Scientist: The target is a PIN domain-containing protein from Ferroplasmaceae: MLRIVIDTNVILAMLYSHKSINISPSRKIYDLLVSDQLDAYWCDIFSGETIRIASTDPKLSKVKPPYFNSRFEEILNHMNDVKMDDINKVKLSLNWDPRDRYKINENDIYLAILAAITKSKYIITNDKKFIDAFNNTFENSTALACNPHKFISIENFL

The starting minibinder is: DKRMEKIISIYLGAINYLAGEEYYEPARVGASTLYQDVKNSGGDYEKVLDRVRSILKDLAPLVAEQRAEEALQ

In silico complex, binder last:
Amino acid sequence: MLRIVIDTNVILAMLYSHKSINISPSRKIYDLLVSDQLDAYWCDIFSGETIRIASTDPKLSKVKPPYFNSRFEEILNHMNDVKMDDINKVKLSLNWDPRDRYKINENDIYLAILAAITKSKYIITNDKKFIDAFNNTFENSTALACNPHKFISIENFL
Amino acid sequence: DKRMEKIISIYLGAINYLAGEEYYEPARVGASTLYQDVKNSGGDYEKVLDRVRSILKDLAPLVAEQRAEEALQ
Repeated sequence: MLRIVIDTNVILAMLYSHKSINISPSRKIYDLLVSDQLDAYWCDIFSGETIRIASTDPKLSKVKPPYFNSRFEEILNHMNDVKMDDINKVKLSLNWDPRDRYKINENDIYLAILAAITKSKYIITNDKKFIDAFNNTFENSTALACNPHKFISIENFL
Repeated sequence: DKRMEKIISIYLGAINYLAGEEYYEPARVGASTLYQDVKNSGGDYEKVLDRVRSILKDLAPLVAEQRAEEALQ
């Protein structure tokens, strides 16, 4: 089973996608997830951030689709939750150079930690700055950071 | 069942994270959503409902204080 980490911006894209539009790469990932074809991992930070952004971002909170809650619950049911205690232990042991923090913001380091703990093959995100920073900073990582379109293309999910 | 227990666990973790980051209104939204979902499930989750009700009670003054501070901006 393919192990992945999914960033909040991709989860939000799944939640807000319209049924009448051609199936987007994020929608394809949602379909794979709810059909048990992916082992997706997250933690309290990402579930909390999903709730926060959907409730506070004026571009999203005003246009919340009627199926939002049911789709979110479906995603939650298929996600594997990693305990914050395990993540925090790894964060404390990282010996992170503070100068590298400016390349990856504080919440984004949890994507890298989560991928390392779970031995995930991909970190799927729409954040181009994170993709560039992660792939250059963690060159020997077993994970590749990529956007949904790239993920679908590499794994040949049609 | 396992689905509802998983949903409860994840929401409680998310609420705890949000409250710890002082995102009180999102924490309240999450707690309110969890309360409604558990109530509508029809299952015997009275202890969960009591816990979430307590969380909502604790969050209310924090949300109000934060809104008052924002109104001064």

Colleague: Every structure and outcome here is a computer prediction, and none is a laboratory measurement.

Scientist: The first step is Q36N, in the binder's second helix, where Q36 has no steady contact with the target. What happens?

Colleague: Computed binding holds about level. N36 makes no lasting contact either, so shortening this amide probably matters little. The starting design remains the reference, the best so far.

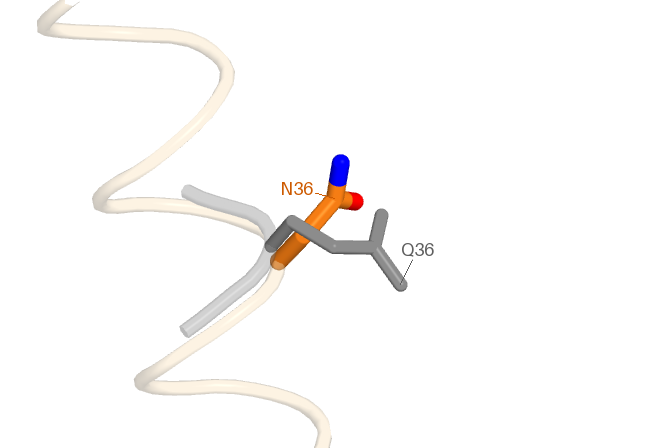
Binder mutation Q36N, old side chain gray and new orange; target residues, blue in these close-ups, are too distant to appear. In every panel, a dashed line is a polar contact in that particular model; only those that persist from model to model count as bonds in the text.

Scientist: What about S9N in the first helix? Binder S9 also lacks a steady partner.

Colleague: The score is essentially unchanged, and the reference stays. Like the serine, N9 finds no regular hold on the target.

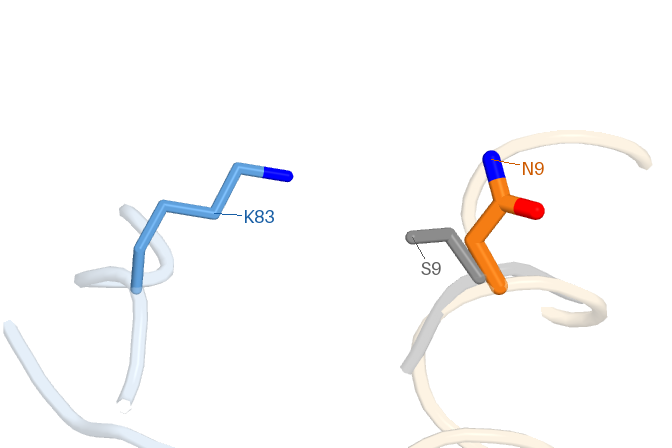
Binder mutation S9N with target K83.

Scientist: Next come K6Y, A14I, Y23H and V29L together. Binder K6 hydrogen-bonds to the backbone of target N77 and M79, while A14, Y23 and V29 rest against target S47, R52 and S55, respectively.

Colleague: Computed binding goes down sharply, and no reliable bound arrangement emerges. Losing lysine's backbone bonds or crowding the alanine's space could be responsible, but the mutations can't be judged separately. None is kept.

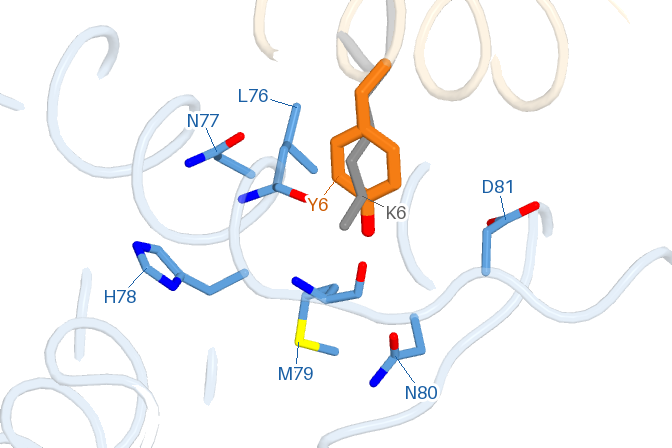
Binder K6Y overlaid on the reference pose, near target N77 and M79.

Scientist: And K2A, D37R, V52L and P61V? Binder D37, in the second helix, sits near target E73, another negative charge. The other three have no steady target contacts.

Colleague: This variant is superior by the score and becomes the reference, with all four mutations. Binder R37 lies against target E73 and forms a salt bridge with it. Binder R3 also gains a bridge to E73, while P26 loses touch with target T56. Turning repulsion into attraction is the likeliest explanation, though the other mutations, still without contacts, might help through the binder's fold.

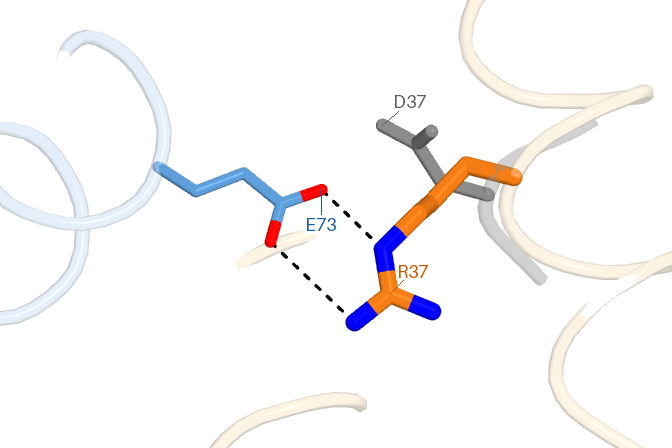
Binder mutation D37R with target E73.

Scientist: Now take R3N, I7L, A14E and Y23Q. Binder R3 bridges to target E73 and E74 and touches N77. Binder I7 meets target E73, A14 meets S47, and Y23 meets R52.

Colleague: That set is far inferior by the score, with no trustworthy placement on the target, so it is dropped. Plausibly, removing a positive charge and adding a negative one suits this acidic surface poorly, but no single cause is isolated.

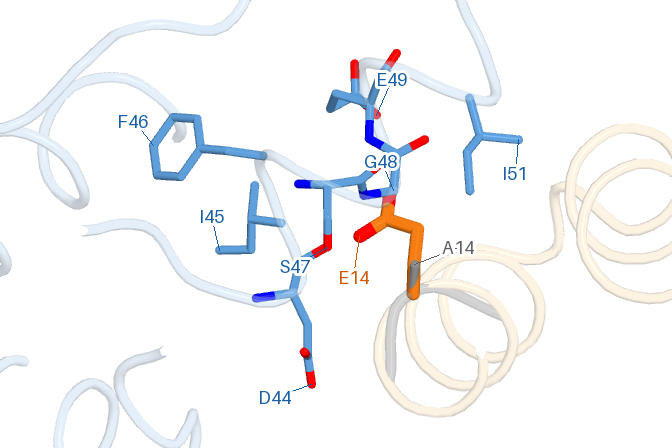
Binder A14E overlaid on the reference pose, near target D44, S47 and E49.

Scientist: How about K6R, Y17T, L18E and V29M? Binder Y17 lies on target D44, I45 and E49, hydrogen-bonding to E49, and L18 covers target G48, I51 and R52. Binder K6 and V29 hold the contacts described earlier.

Colleague: Down goes computed binding, by a wide margin, and the binder's position becomes uncertain. Threonine lacks tyrosine's reach, and glutamate puts charge where leucine offered a nonpolar surface. Either might contribute. The reference stands.

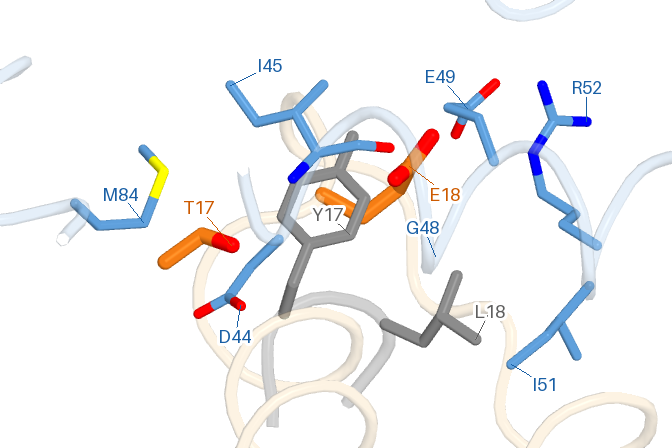
Binder Y17T and L18E overlaid on the reference pose, near target D44, E49, I51 and R52.

Scientist: What does Y17M do alone, replacing the first-helix tyrosine that bonds to target E49?

Colleague: Computed binding goes down steeply, so it isn't kept. M17 still touches target D44 and I45 and reaches M84, and binder P26 regains target T56. But the contact with E49 disappears, hydrogen bond included. New nonpolar contact apparently cannot make up for that.

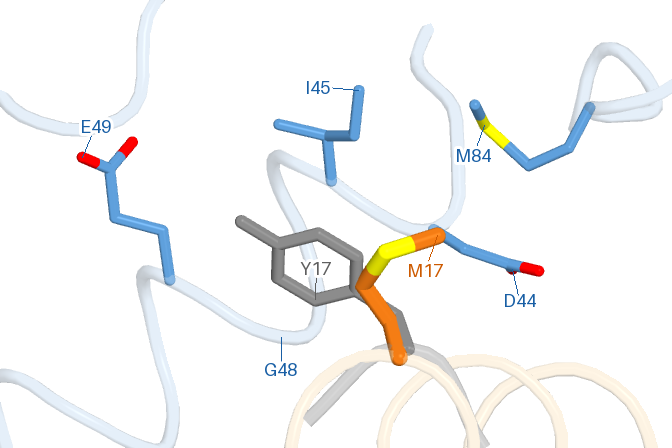
Binder mutation Y17M with target D44, I45, E49 and M84.

Scientist: And Y17L, putting a branched side chain at that same spot by target D44, I45 and E49?

Colleague: It is also far inferior by the score, and tyrosine stays. L17 retains only target D44 and I45, though binder P26 again touches T56. This suggests the site wants tyrosine's ring, its hydroxyl, or both.

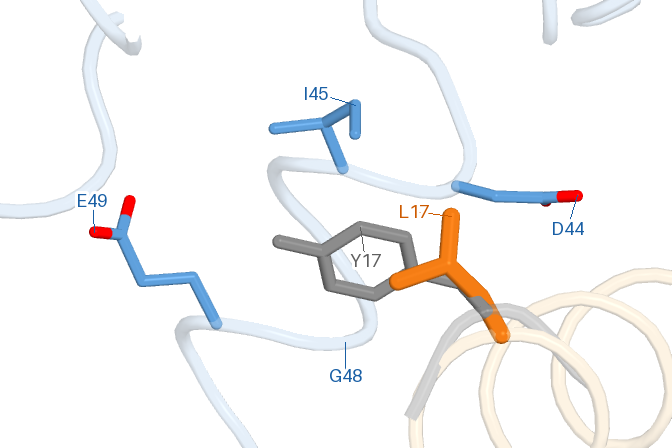
Binder mutation Y17L with target D44, I45, G48 and E49.

Scientist: The next step combines I10W, G13A, A14N and R37N. Binder I10 leans on target L76, G13 grazes D44, A14 sits against S47, and R37 pairs with E73.

Colleague: There is a large drop in computed binding and no dependable docking, so the reference is unchanged. The three enlarged side chains along the first helix may hold it off the target, and asparagine at 37 can't form a salt bridge. Their shares are unknown.

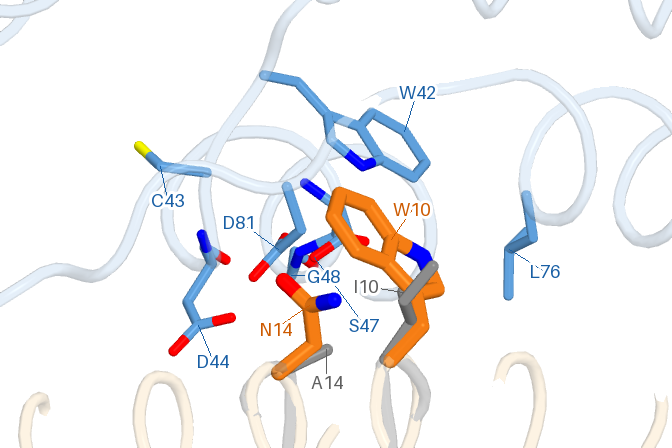
Binder I10W and A14N overlaid on the reference pose, near target S47, L76 and D81.

Scientist: What of A2E, I7K, Y23L and R51K? Binder I7 touches target E73, and Y23, in a loop, touches target R52. Binder A2 and R51 have no steady partners.

Colleague: By the score it is far inferior, and it is set aside. Binder K7 bridges to target E73 and touches L76, R37 reaches N69, and P26 meets T56. However, binder L23 only brushes target R52, R3 loses both salt bridges, and Y17 loses its hydrogen bond to E49. The new charge pair seems outweighed by the losses.

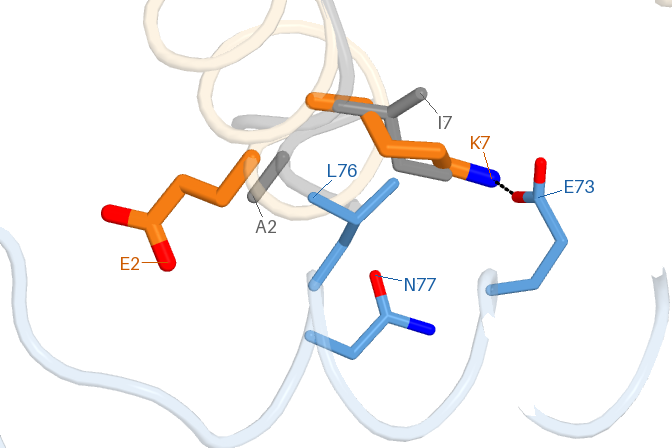
Binder mutations I7K and A2E with target E73, L76 and N77.

Scientist: Then I10S by itself, where the binder's first-helix isoleucine rests on target L76?

Colleague: Computed binding goes up, and this becomes the reference. S10 keeps contact with target L76 and adds a hydrogen bond to D81, although binder R3 gives up its bridge to E73. The spot borders both a nonpolar side chain and an acid, and a small hydroxyl-bearing residue appears to suit that boundary.

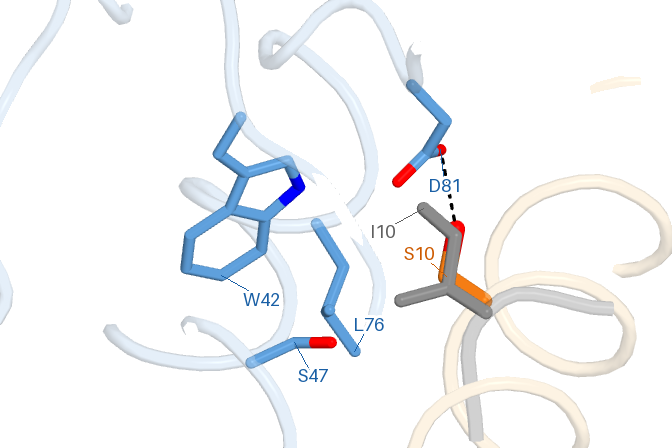
Binder mutation I10S with target W42, S47, L76 and D81.

Scientist: From there, consider I7R, S10N, G13L and L18F. Binder I7 contacts target E73, S10 contacts L76 and D81, G13 skims D44, and L18 covers G48, I51 and R52.

Colleague: Computed binding goes down heavily, leaving no credible complex, and none of them carries forward. Every replacement is larger, so crowding along the first helix is a reasonable guess.

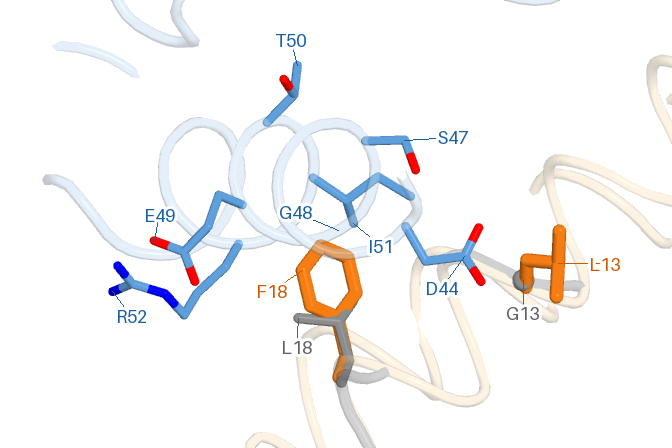
Binder L18F and G13L overlaid on the reference pose, near target D44, G48, I51 and R52.

Scientist: How do K6F, I7E, Y17R and V29T fare? Binder K6 now bonds only to the backbone of target M79, I7 touches E73, Y17 spans D44, I45, G48 and E49, and V29 meets S55.

Colleague: They are far inferior by the score, with the binding position unresolved, so the reference holds. Phenylalanine can't make lysine's hydrogen bond, glutamate could repel target E73, and the tyrosine is gone. Any of these might matter.

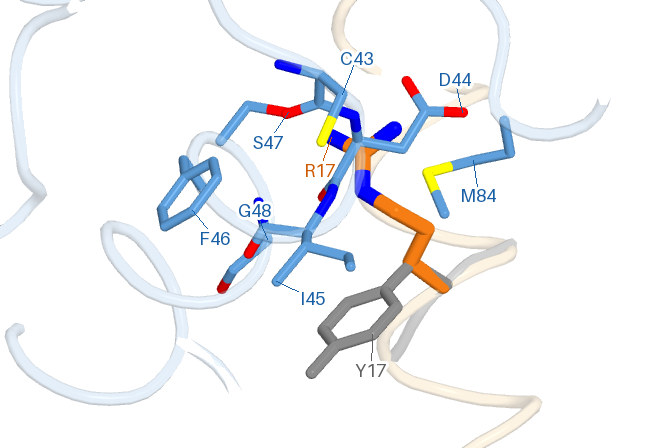
Binder Y17R overlaid on the reference pose, near target D44, I45 and G48.

Scientist: What about Y17L with S10 now in place? The tyrosine still covers target D44, I45 and G48 and bonds to E49.

Colleague: Again computed binding goes down a long way, and the mutation is discarded. L17 touches target D44, I45 and M84 but neither G48 nor E49, while binder P26 picks up T56. The preference for tyrosine thus holds in both backgrounds.

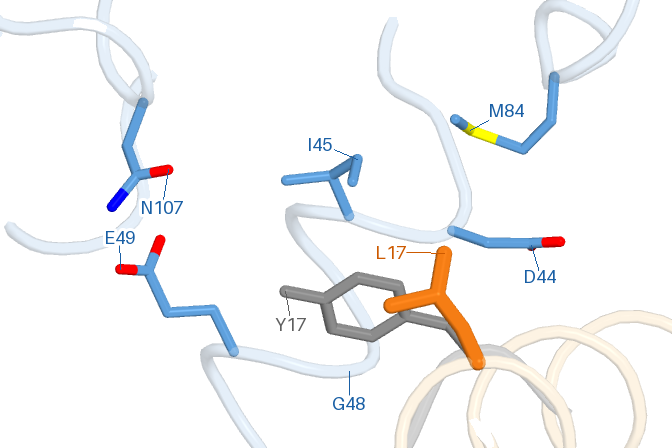
Binder mutation Y17L with target D44, I45, G48, E49 and M84.

Scientist: And G30R alone? That glycine in the binder's second helix makes only glancing contact with target I51.

Colleague: The variant is far inferior by the score and has no convincing bound position, so glycine stays. The helix probably passes too close to the target to accommodate a long, charged side chain.

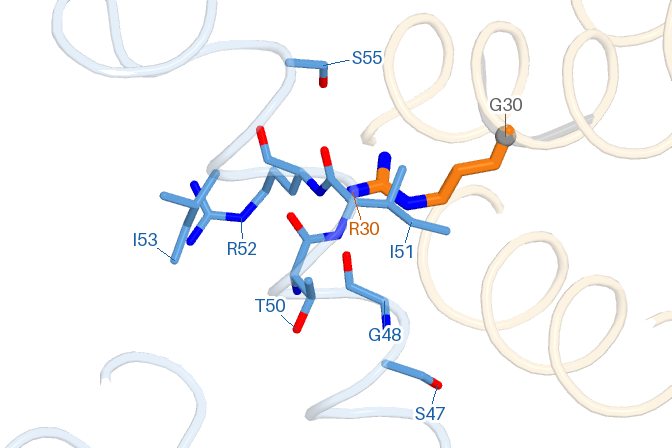
Binder G30R overlaid on the reference pose, near target I51, R52 and S55.

Scientist: Now R3K, S9D, S10I and Y23L. Binder R3 bridges to target E74, S9 has no steady partner, S10 touches L76 and bonds to D81, and Y23 lies against R52.

Colleague: Computed binding goes down substantially, and the reference is retained. Binder K3 touches target N77 without the E74 bridge. Binder D9 pairs with target K83 but sits near the like-charged D81, and I10 keeps L76 without the hydrogen bond. Binder L23 still meets target R52 and P26 gains T56, yet L18 loses R52 and Y17 its bond to E49. The lost polar contacts probably add up.

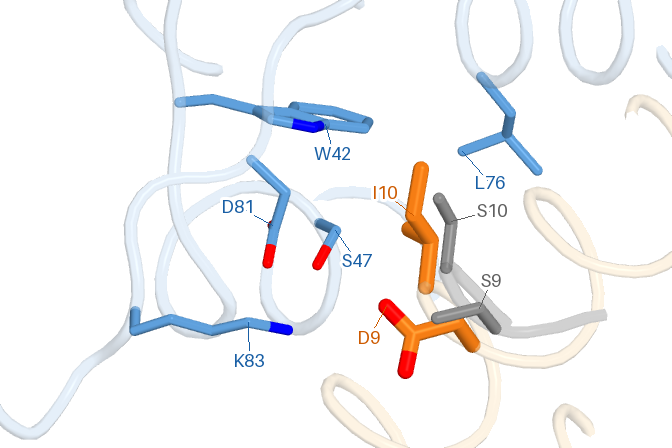
Binder mutations S10I and S9D with target L76, D81 and K83.

Scientist: Which design comes out best overall?

Colleague: The one carrying K2A, I10S, D37R, V52L and P61V. It is far superior to the start by the score, with a confidently predicted interface: DARMEKIISSYLGAINYLAGEEYYEPARVGASTLYQRVKNSGGDYEKVLDRLRSILKDLAVLVAEQRAEEALQ

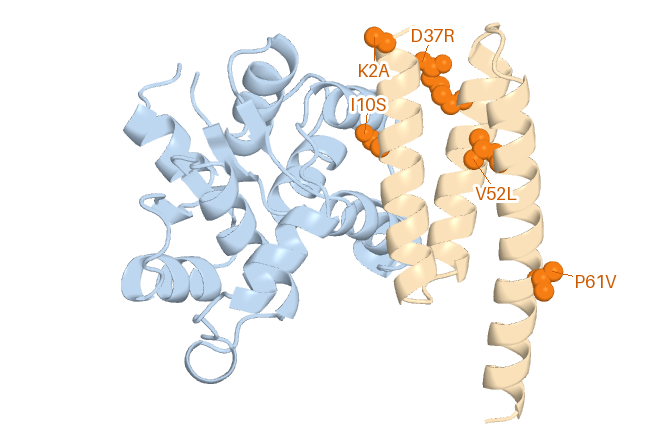
The final complex, target pale blue and binder pale orange, with side chains that differ from the start as orange spheres.

Scientist: So what does this target want from a binder?

Colleague: The predictions favor a first helix with tyrosine at 17, hydrogen-bonded to target E49, and serine at 10, bonded to target D81. Single mutations support both. They also favor positive charge facing target E73 and E74, supplied by binder R37 and R3, though neither is tested alone.

The rest of the modelled interface has binder Y11 on target I51, F72 and L76, and the nonpolar L18 on target G48, I51 and R52. Binder K6 bonds to target M79's backbone, I7 meets E73, the small A14 meets S47, Y23 and P26 meet R52, and V29 meets S55.

On the binder, the predictions argue against methionine or leucine at 17 and arginine at 30. More tentatively, since the evidence comes from grouped mutations, they discourage bulk at 13 and 14 and negative charge beside target E73.